# A minibinder against a DUF6514 family protein

The binder covered a mostly helical surface of its target, the DUF6514 family protein from Angelakisella massiliensis. The site ran from a methionine-rich patch, across a loop, to a helix bearing both aspartates and hydrophobic side chains. All structures and binding effects described here were computed rather than measured.

Target sequence: MERSSFYSEIEMDGQLIRCSYRVIEERKGTYGLLCSQEGMEKGELCRLRSVFRNEEAAEAMAEFLAQKQVMPVHIRDVLQDLLP

Starting binder sequence: MSYSKEEFKRIFEELLKLLDSAKDYDAALEIFKKIVEIAEELYNSFSSSKEAQYQKRYLKNKFSIFEDTKKPEKLKKAARRIIEVALKAAEAQ

In silico complex, binder last:
């Protein structure tokens, strides 16, 4: 179930790319992220399942990724180094 | 461009050795900054402007995220990954 959404706009090669960073409740008490680039076909660019144990942590991470303008293709790599 | 692909690889290997032996966060951070500078120089040599921009965005994100971690182990991990990604991208060119 989708809980919260954050967005960024990234200028690359003269194009404006819009990205979304959505907090998903996987089941009660566990949360993940679904991040995608606008205009892509259905299918996720990055899905992280059950990474967070509370909604606030998931929201903080999603907002952080949006503020830093991290592209979905890079999110898994960034989080692997950032998270324990 | 001041370096060949083999020279970039040798420079990264030396920087990783220095990073691994860094005694404190400030020393590790200075080496991390140099790794980022070298990776950017490599990306600037790419003929594909689109690929270079994608890689520099990644590099910018990694730098801004990890320069303030205050944890040397996270800097070292991020630095190794930056180098791995840069060398893979260069081989694809």
């Amino acid at each position: 179930m989708e809980r919260s959404s954050f967005y960024s706009e990234i200028e690359m090669d003269g194009q404006l790319i819009r990205c979304s960073y959505r907090v998903i409740e996987e089941r009660k008490g566990t949360y993940g992220l679904l991040c995608s680039q606008e205009g892509m076909e259905k299918g996720e660019l990055c899905r992280l399942r059950s990474v967070f144990r509370n909604e606030e942590a998931a929201e903080a991470m999603a907002e952080f990724l949006a503020q830093k303008q991290v592209m979905p293709v890079h999110i898994r790599d960034v989080l692997q180094d950032l998270l324990p | 461009m001041s370096y060949s692909k083999e020279e970039f690889k040798r420079i990264f290997e030396e920087l990783l050795k220095l990073l691994d032996s860094a005694k404190d966060y400030d020393a590790a951070l200075e080496i991390f900054k140099k790794i980022v500078e070298i990776a950017e120089e490599l990306y600037n040599s790419f003929s594909s402007s689109k690929e270079a921009q994608y890689q520099k965005r990644y590099l910018k994100n990694k730098f801004s995220i990890f320069e303030d971690t205050k944890k040397p182990e996270k800097l070292k991990k991020a630095a190794r990954r930056i180098i791995e990604v840069a060398l893979k991208a260069a081989e694809a060119q």

The binder's third helix lay across this surface, from target Met12 and Met71 to Asp77, Asp81 and Leu82, and its fourth helix brought basic residues to the acidic end. In each round a script changed the baseline, meaning the best design so far.

## The acidic helix and the rim

In round 1, the binder bearing K62M was predicted to stick about as well as the starting design. Binder Lys62 had formed salt bridges with target Asp77 and Asp81, whereas methionine kept only the contact with Val78. Binder Arg81 switched its salt bridge from target Asp77 to Asp81, perhaps compensating.

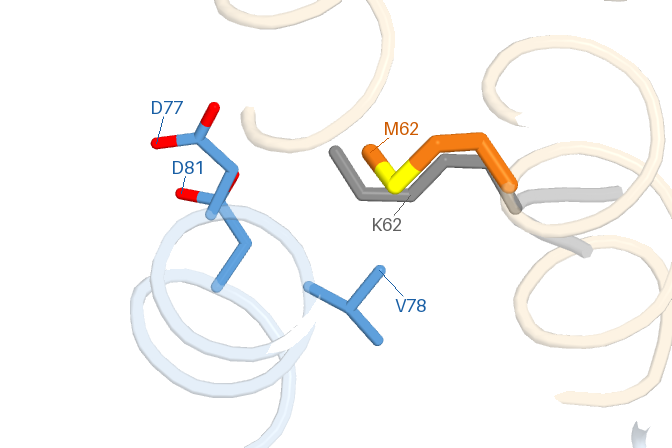
K62M is shown with the old side chain in gray, the new one in orange, and target Asp77, Val78 and Asp81 in blue. Only one of the repeated predictions is pictured each time, with dashes for its possible hydrogen bonds; the text goes by what most predictions agree on, which may be fewer bonds.

Once Q53I was in the sequence, in round 2, predicted affinity was essentially unchanged. The glutamine on helix 3 had hydrogen-bonded to target Asp13, and isoleucine simply rested against that residue. Those bonds apparently added little.

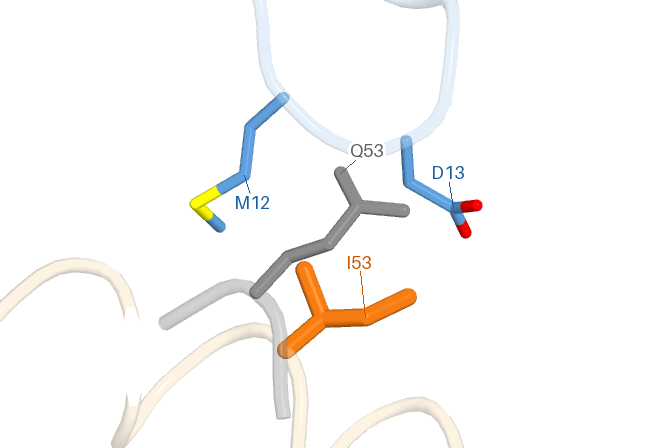
Q53I is shown beside target Met12 and Asp13.

Round 3 paired F66W with K77M and left computed affinity in the same class. Binder position 66 lost touch with target Asp81 and Leu82, and position 77 lost its hydrogen bond to the target Gln80 backbone. New links from binder Ser64 and Asp68 to target Lys68 may have offset this.

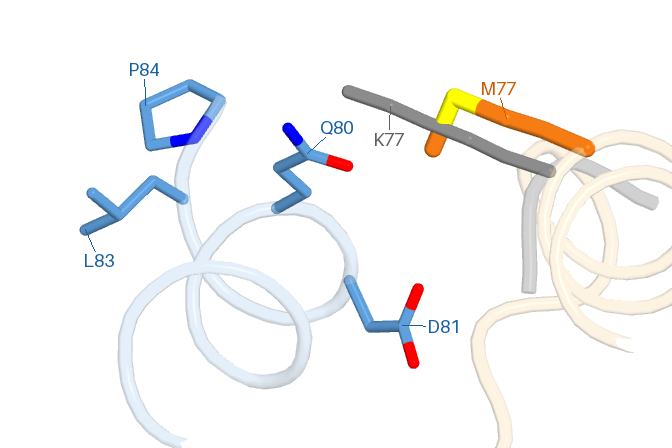
K77M is shown with target Gln80, Asp81, Leu83 and Pro84.

S49A, in round 4, moved predicted binding basically nowhere. Neither side chain at this binder loop position made lasting contact with the target, and the starting design remained the baseline.

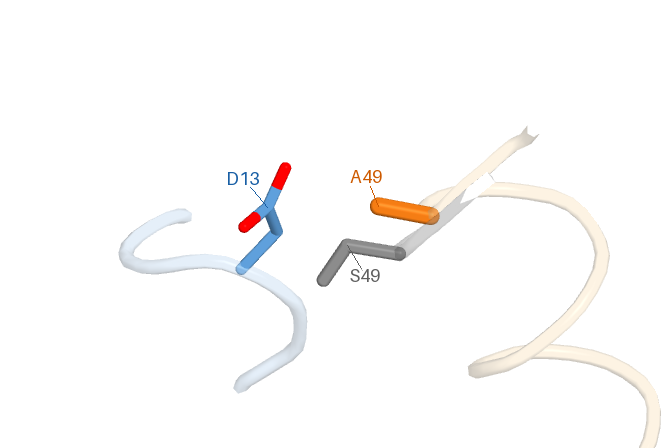
S49A is shown with target Asp13.

In round 5, the binder bearing R81K was predicted to stick far better, and it became the baseline. The arginine on helix 4 had formed a salt bridge with target Asp77, which lysine only grazed. Elsewhere, binder Tyr54 gained a hydrogen bond to target Gln37, as did binder Ser64 to target Lys68, while other contacts lapsed. The binder may have settled differently, but the local contacts did not explain so large a gain.

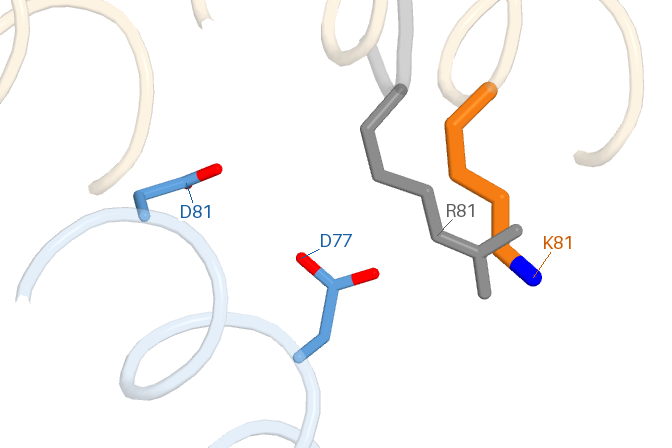
R81K is shown near target Asp77 and Asp81.

## The methionine patch and central loop

With R57Y and Y58F in the sequence, in round 6, expected affinity stayed about level. Binder Tyr57 kept arginine's target partners, Gln69 and Met71, and added Ile10 and Met12. Binder Phe58 still lay against target His74 and Asp77 but lacked the hydroxyl that had bonded to the aspartate. Gain and loss may have cancelled.

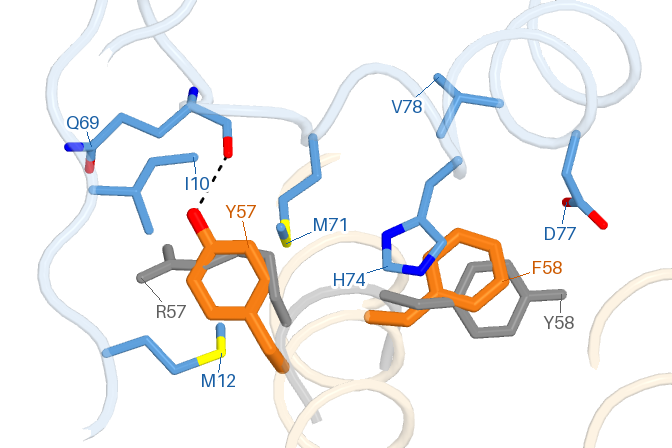
R57Y and Y58F are shown among target Ile10, Met12, Gln69, Met71, His74 and Asp77.

Computed affinity was compromised by R57E in round 7. Glutamate touched target Ile10 and Met71 but lost arginine's hydrogen bond to Gln69. A carboxylate is costly to strip of water, and it probably suited this greasy patch poorly.

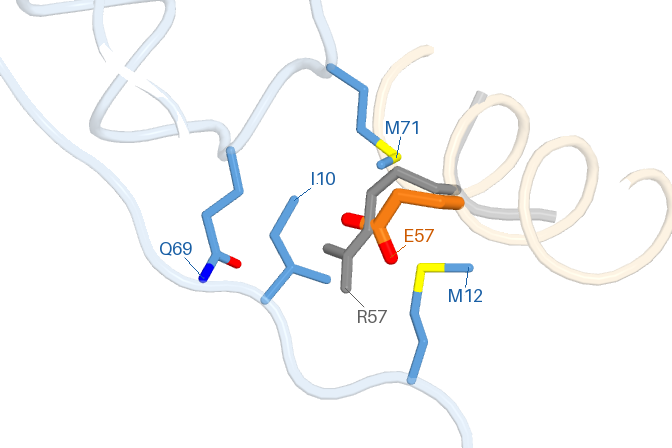
R57E is shown with target Ile10, Met12, Gln69 and Met71.

In round 8, A27S, Y58H and N61V together pushed predicted binding upward, and all were carried forward. Binder position 27, on helix 2, had no lasting target contact either way. Binder His58 preserved tyrosine's contact with target His74 and its hydrogen bond to Asp77. Binder Val61 gave up asparagine's bond to the target Lys68 backbone and only brushed Lys68 and Val70. Nearby, binder Arg57 reached target Ile10 and the Gln69 backbone. No single change could be credited.

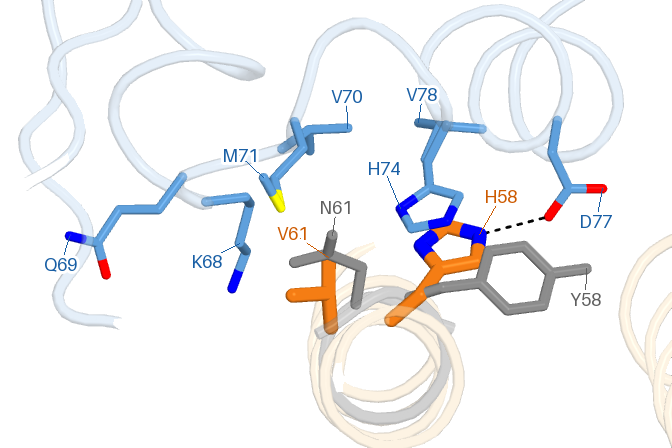
Y58H and N61V are shown along target Lys68, Val70, His74 and Asp77.

## Along helix 3, between the aspartates and the methionines

Round 9 tried K62M again, and this binder was predicted to stick far worse than the baseline. Methionine touched target Asp81 but could not replace the salt bridges to Asp77 and Asp81, and binder His58 also lost its bond to target Asp77. The same change had been tolerated in round 1, when the binder still had Arg81. That arginine may have covered for the missing charge, although the two backgrounds differed elsewhere too.

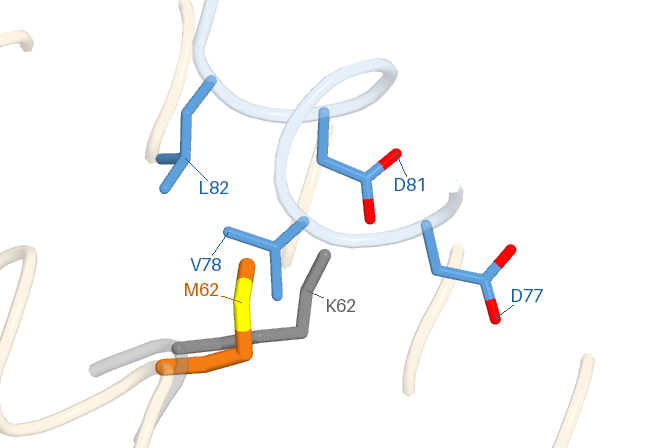
K62M is shown against target Asp77, Val78, Asp81 and Leu82.

Once R57H and K71E were in place, in round 10, predicted affinity was higher, and both entered the baseline. Binder His57 kept arginine's contacts with target Ile10, Met12 and the Gln69 backbone and added Met71. In a binder loop, Glu71 lost lysine's contact with target Leu82. A compact ring able to hydrogen-bond plausibly suited the methionine patch, but neither change was tested alone, and tyrosine had made similar contacts in round 6 without a net gain.

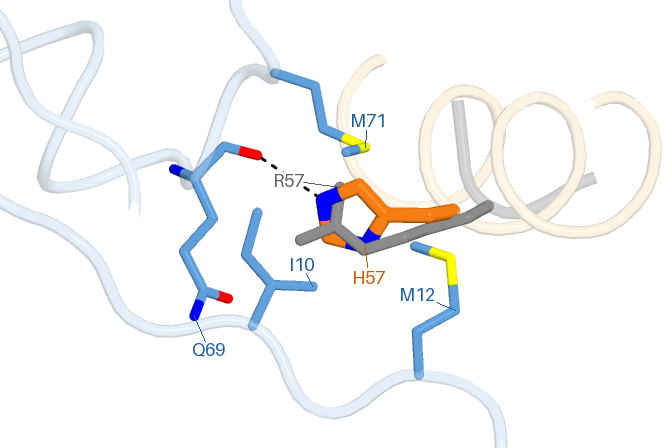
R57H is shown among target Ile10, Met12, Gln69 and Met71.

For Q55S with K81R, in round 11, the computed affinity class was unaltered. Serine dropped a glancing contact with target His74. By then binder Lys81 was pairing with target Asp77 and Asp81 and bonding to Gln80, so arginine largely repeated its job, and the extra contacts brought no evident benefit.

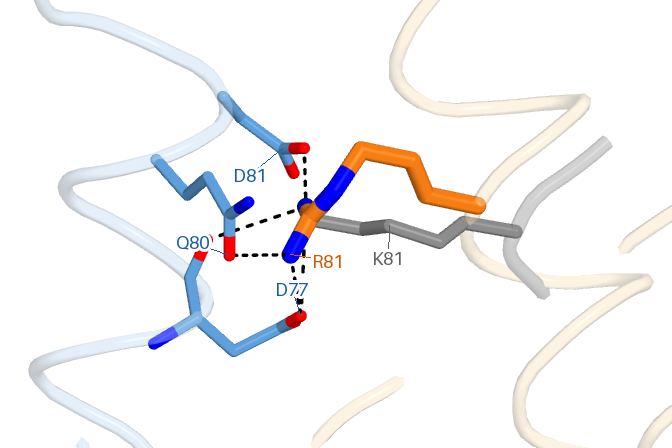
K81R is shown beside target Asp77, Gln80 and Asp81.

Round 12 combined H58Y, V61D and E73G, which pushed modelled binding steeply downward. Binder Tyr58 kept histidine's partners. Binder Asp61 stayed against target Val70 and added hydrogen bonds to His74 and the Met71 backbone, while binder Ser64 lost its bonds to target Lys68. Binder position 73 made no lasting contact before or after. Burying a charge beside a valine may have cost more than the new bonds repaid, or glycine may have loosened helix 4; the causes could not be separated.

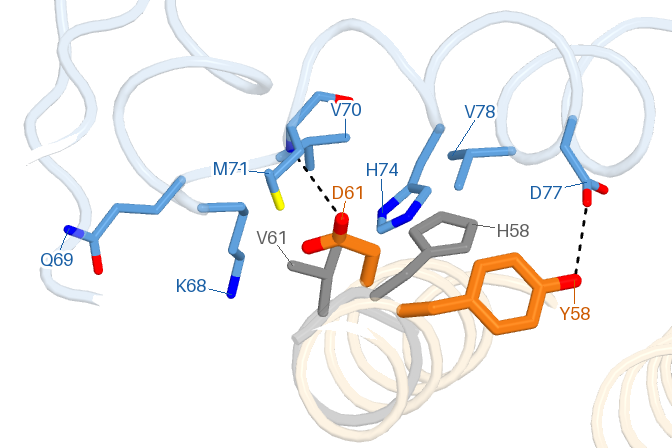
V61D and H58Y are shown with target Lys68, Val70, Met71, His74 and Asp77.

## The near end of helix 3 and the basic side chains

In round 13, the binder bearing Q53M was expected to hold on about as well as the baseline. Methionine kept glutamine's contact with target Met12 and added Asp13. As with isoleucine earlier, this rim position seemed indifferent to a hydrophobic replacement.

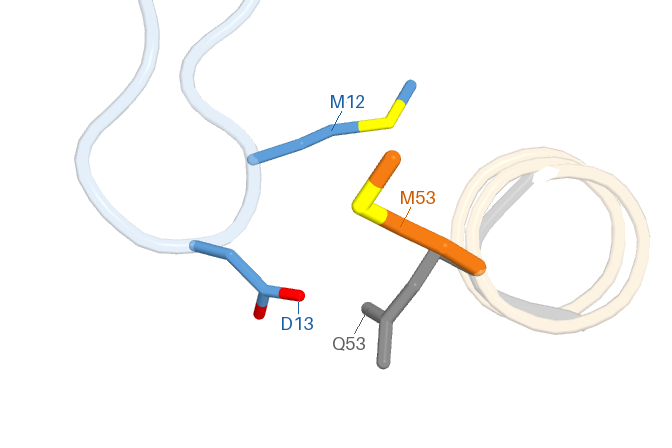
Q53M is shown next to target Met12 and Asp13.

With Y54H and K62Y introduced in round 14, predicted affinity was lower. Binder Tyr54 had nestled among target Met12, Met71 and Val73 and bonded to Gln37; histidine kept only Met71 of these and turned to His74. Binder Tyr62 touched target Val78 and replaced the salt bridges to Asp77 and Asp81 with hydrogen bonds. The lost charge was a reasonable suspect, given round 9, though the smaller ring at position 54 may have contributed.

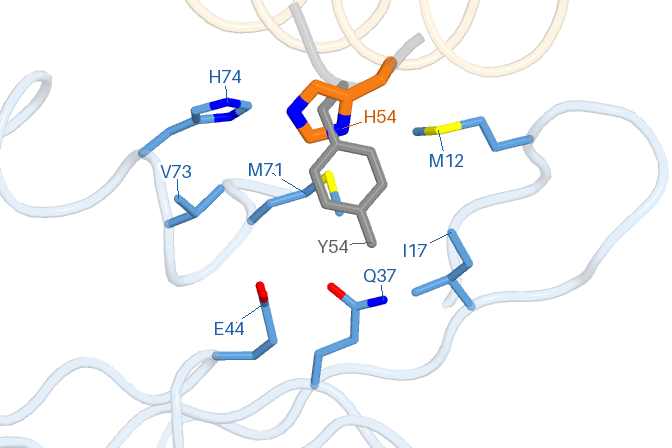
Y54H is shown amid target Met12, Gln37, Met71, Val73 and His74.

In round 15, Y54R, K62V and K74R left computed affinity severely compromised. Binder Arg54 left the hydrophobic patch for a salt bridge with target Glu44. Binder Val62, short and uncharged, no longer reached the aspartates. On helix 4, Arg74 lost lysine's bond to the target Leu82 backbone and only skimmed that end of the site. Several anchoring points had thus been disturbed at once.

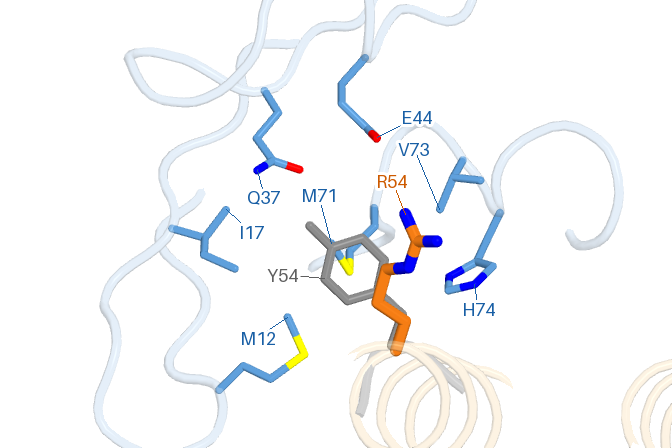
Y54R is shown with target Met12, Gln37, Glu44, Met71 and Val73.

Y54R alone, in round 16, shifted predicted binding in neither direction. Arginine lay against target Met71 and gave up tyrosine's contacts with Met12, Val73 and Gln37. Those were apparently dispensable, which pointed to K62V, K74R or the combination as the source of the preceding loss.

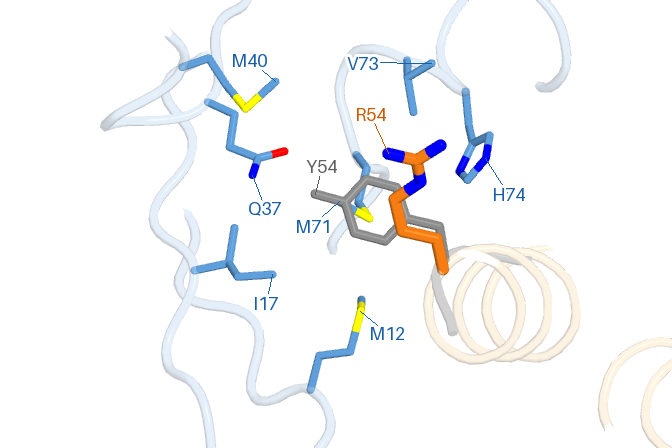
Y54R is shown near target Met12, Gln37, Met40, Met71 and Val73.

## Around target His74 and Asp77

In round 17, the binder bearing only K81R was predicted to stick about as well as the baseline. Both side chains formed salt bridges with target Asp77 and Asp81. Since reversing the round 5 change cost nothing evident, lysine's earlier advantage seemed to have depended on the surrounding sequence.

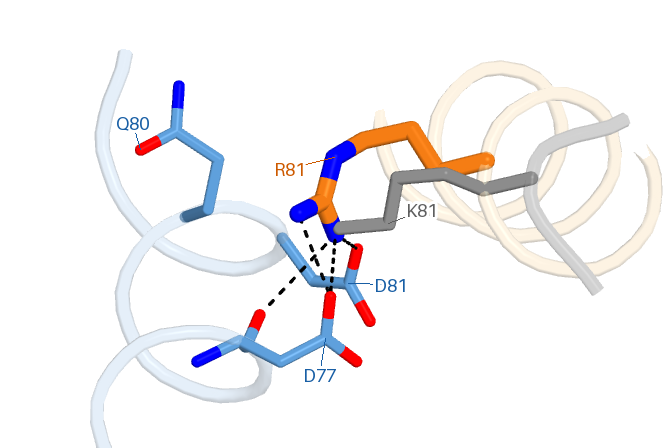
K81R is shown with target Asp77, Gln80 and Asp81.

Once H58M was in, in round 18, modelled affinity was much the same. Methionine leaned on target His74 and Asp77 without histidine's hydrogen bond to the latter. Like phenylalanine in round 6, it suggested that covering this spot could suffice without the bond.

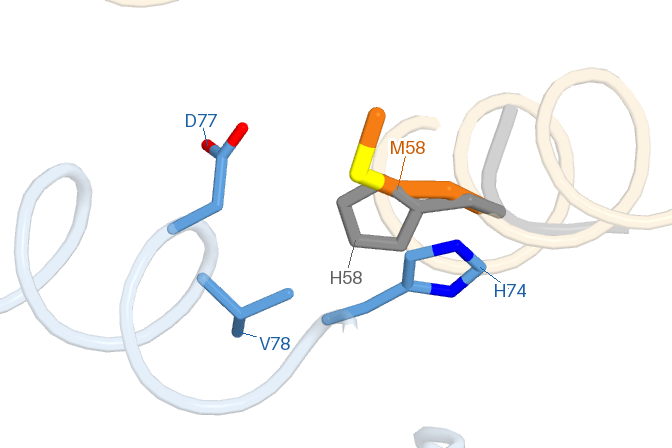
H58M is shown against target His74, Asp77 and Val78.

Q55M, in round 19, left computed affinity effectively unaltered. Both glutamine and methionine merely grazed target His74, so there was probably little to gain or lose.

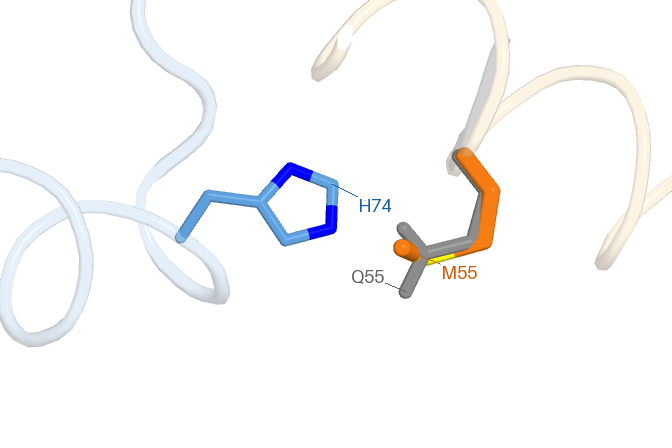
Q55M is shown beside target His74.

## The whole interface

The best design overall was the baseline set in round 10, carrying A27S, R57H, Y58H, N61V, K71E and R81K. It was predicted to bind far better than the start, and its interface was modelled with confidence.

Final binder sequence: MSYSKEEFKRIFEELLKLLDSAKDYDSALEIFKKIVEIAEELYNSFSSSKEAQYQKHHLKVKFSIFEDTKEPEKLKKAARKIIEVALKAAEAQ

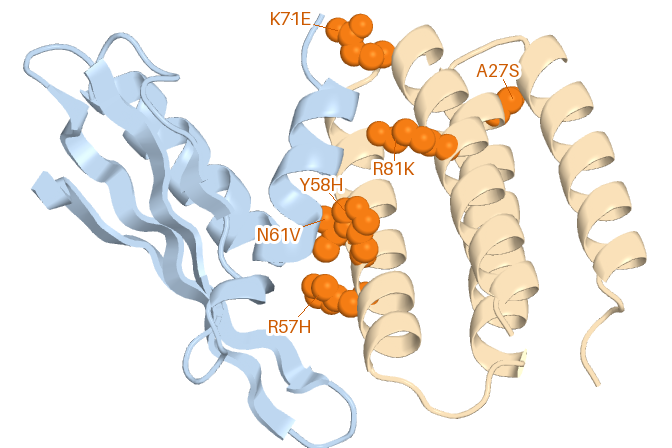
The final complex is shown with the target in pale blue, the binder in pale orange, and side chains that differ from the start as orange spheres.

The predictions most clearly favored positive charge facing target Asp77 and Asp81. In the improved designs that meant lysine at binder position 62, supported by lysine or arginine at 81. Over the methionine patch they favored side chains with some nonpolar surface: tyrosine or arginine at binder position 54, and at 57 a residue such as histidine that also bonded to the target Gln69 backbone. Binder position 58 accepted a ring or methionine against target His74, and the best design set a small, neutral Val61 against target Val70.

Binder Ile65 covered target Phe64, Val78 and Leu82, and binder Ser64 and Asp68 held target Lys68, but these positions were never varied. Binder positions 49, 53 and 55 tolerated what was tried. The predictions argued against glutamate at 57, against removing the charge at 62 from the improved designs and, less certainly because they came in combinations, against aspartate at 61, glycine at 73 and arginine at 74.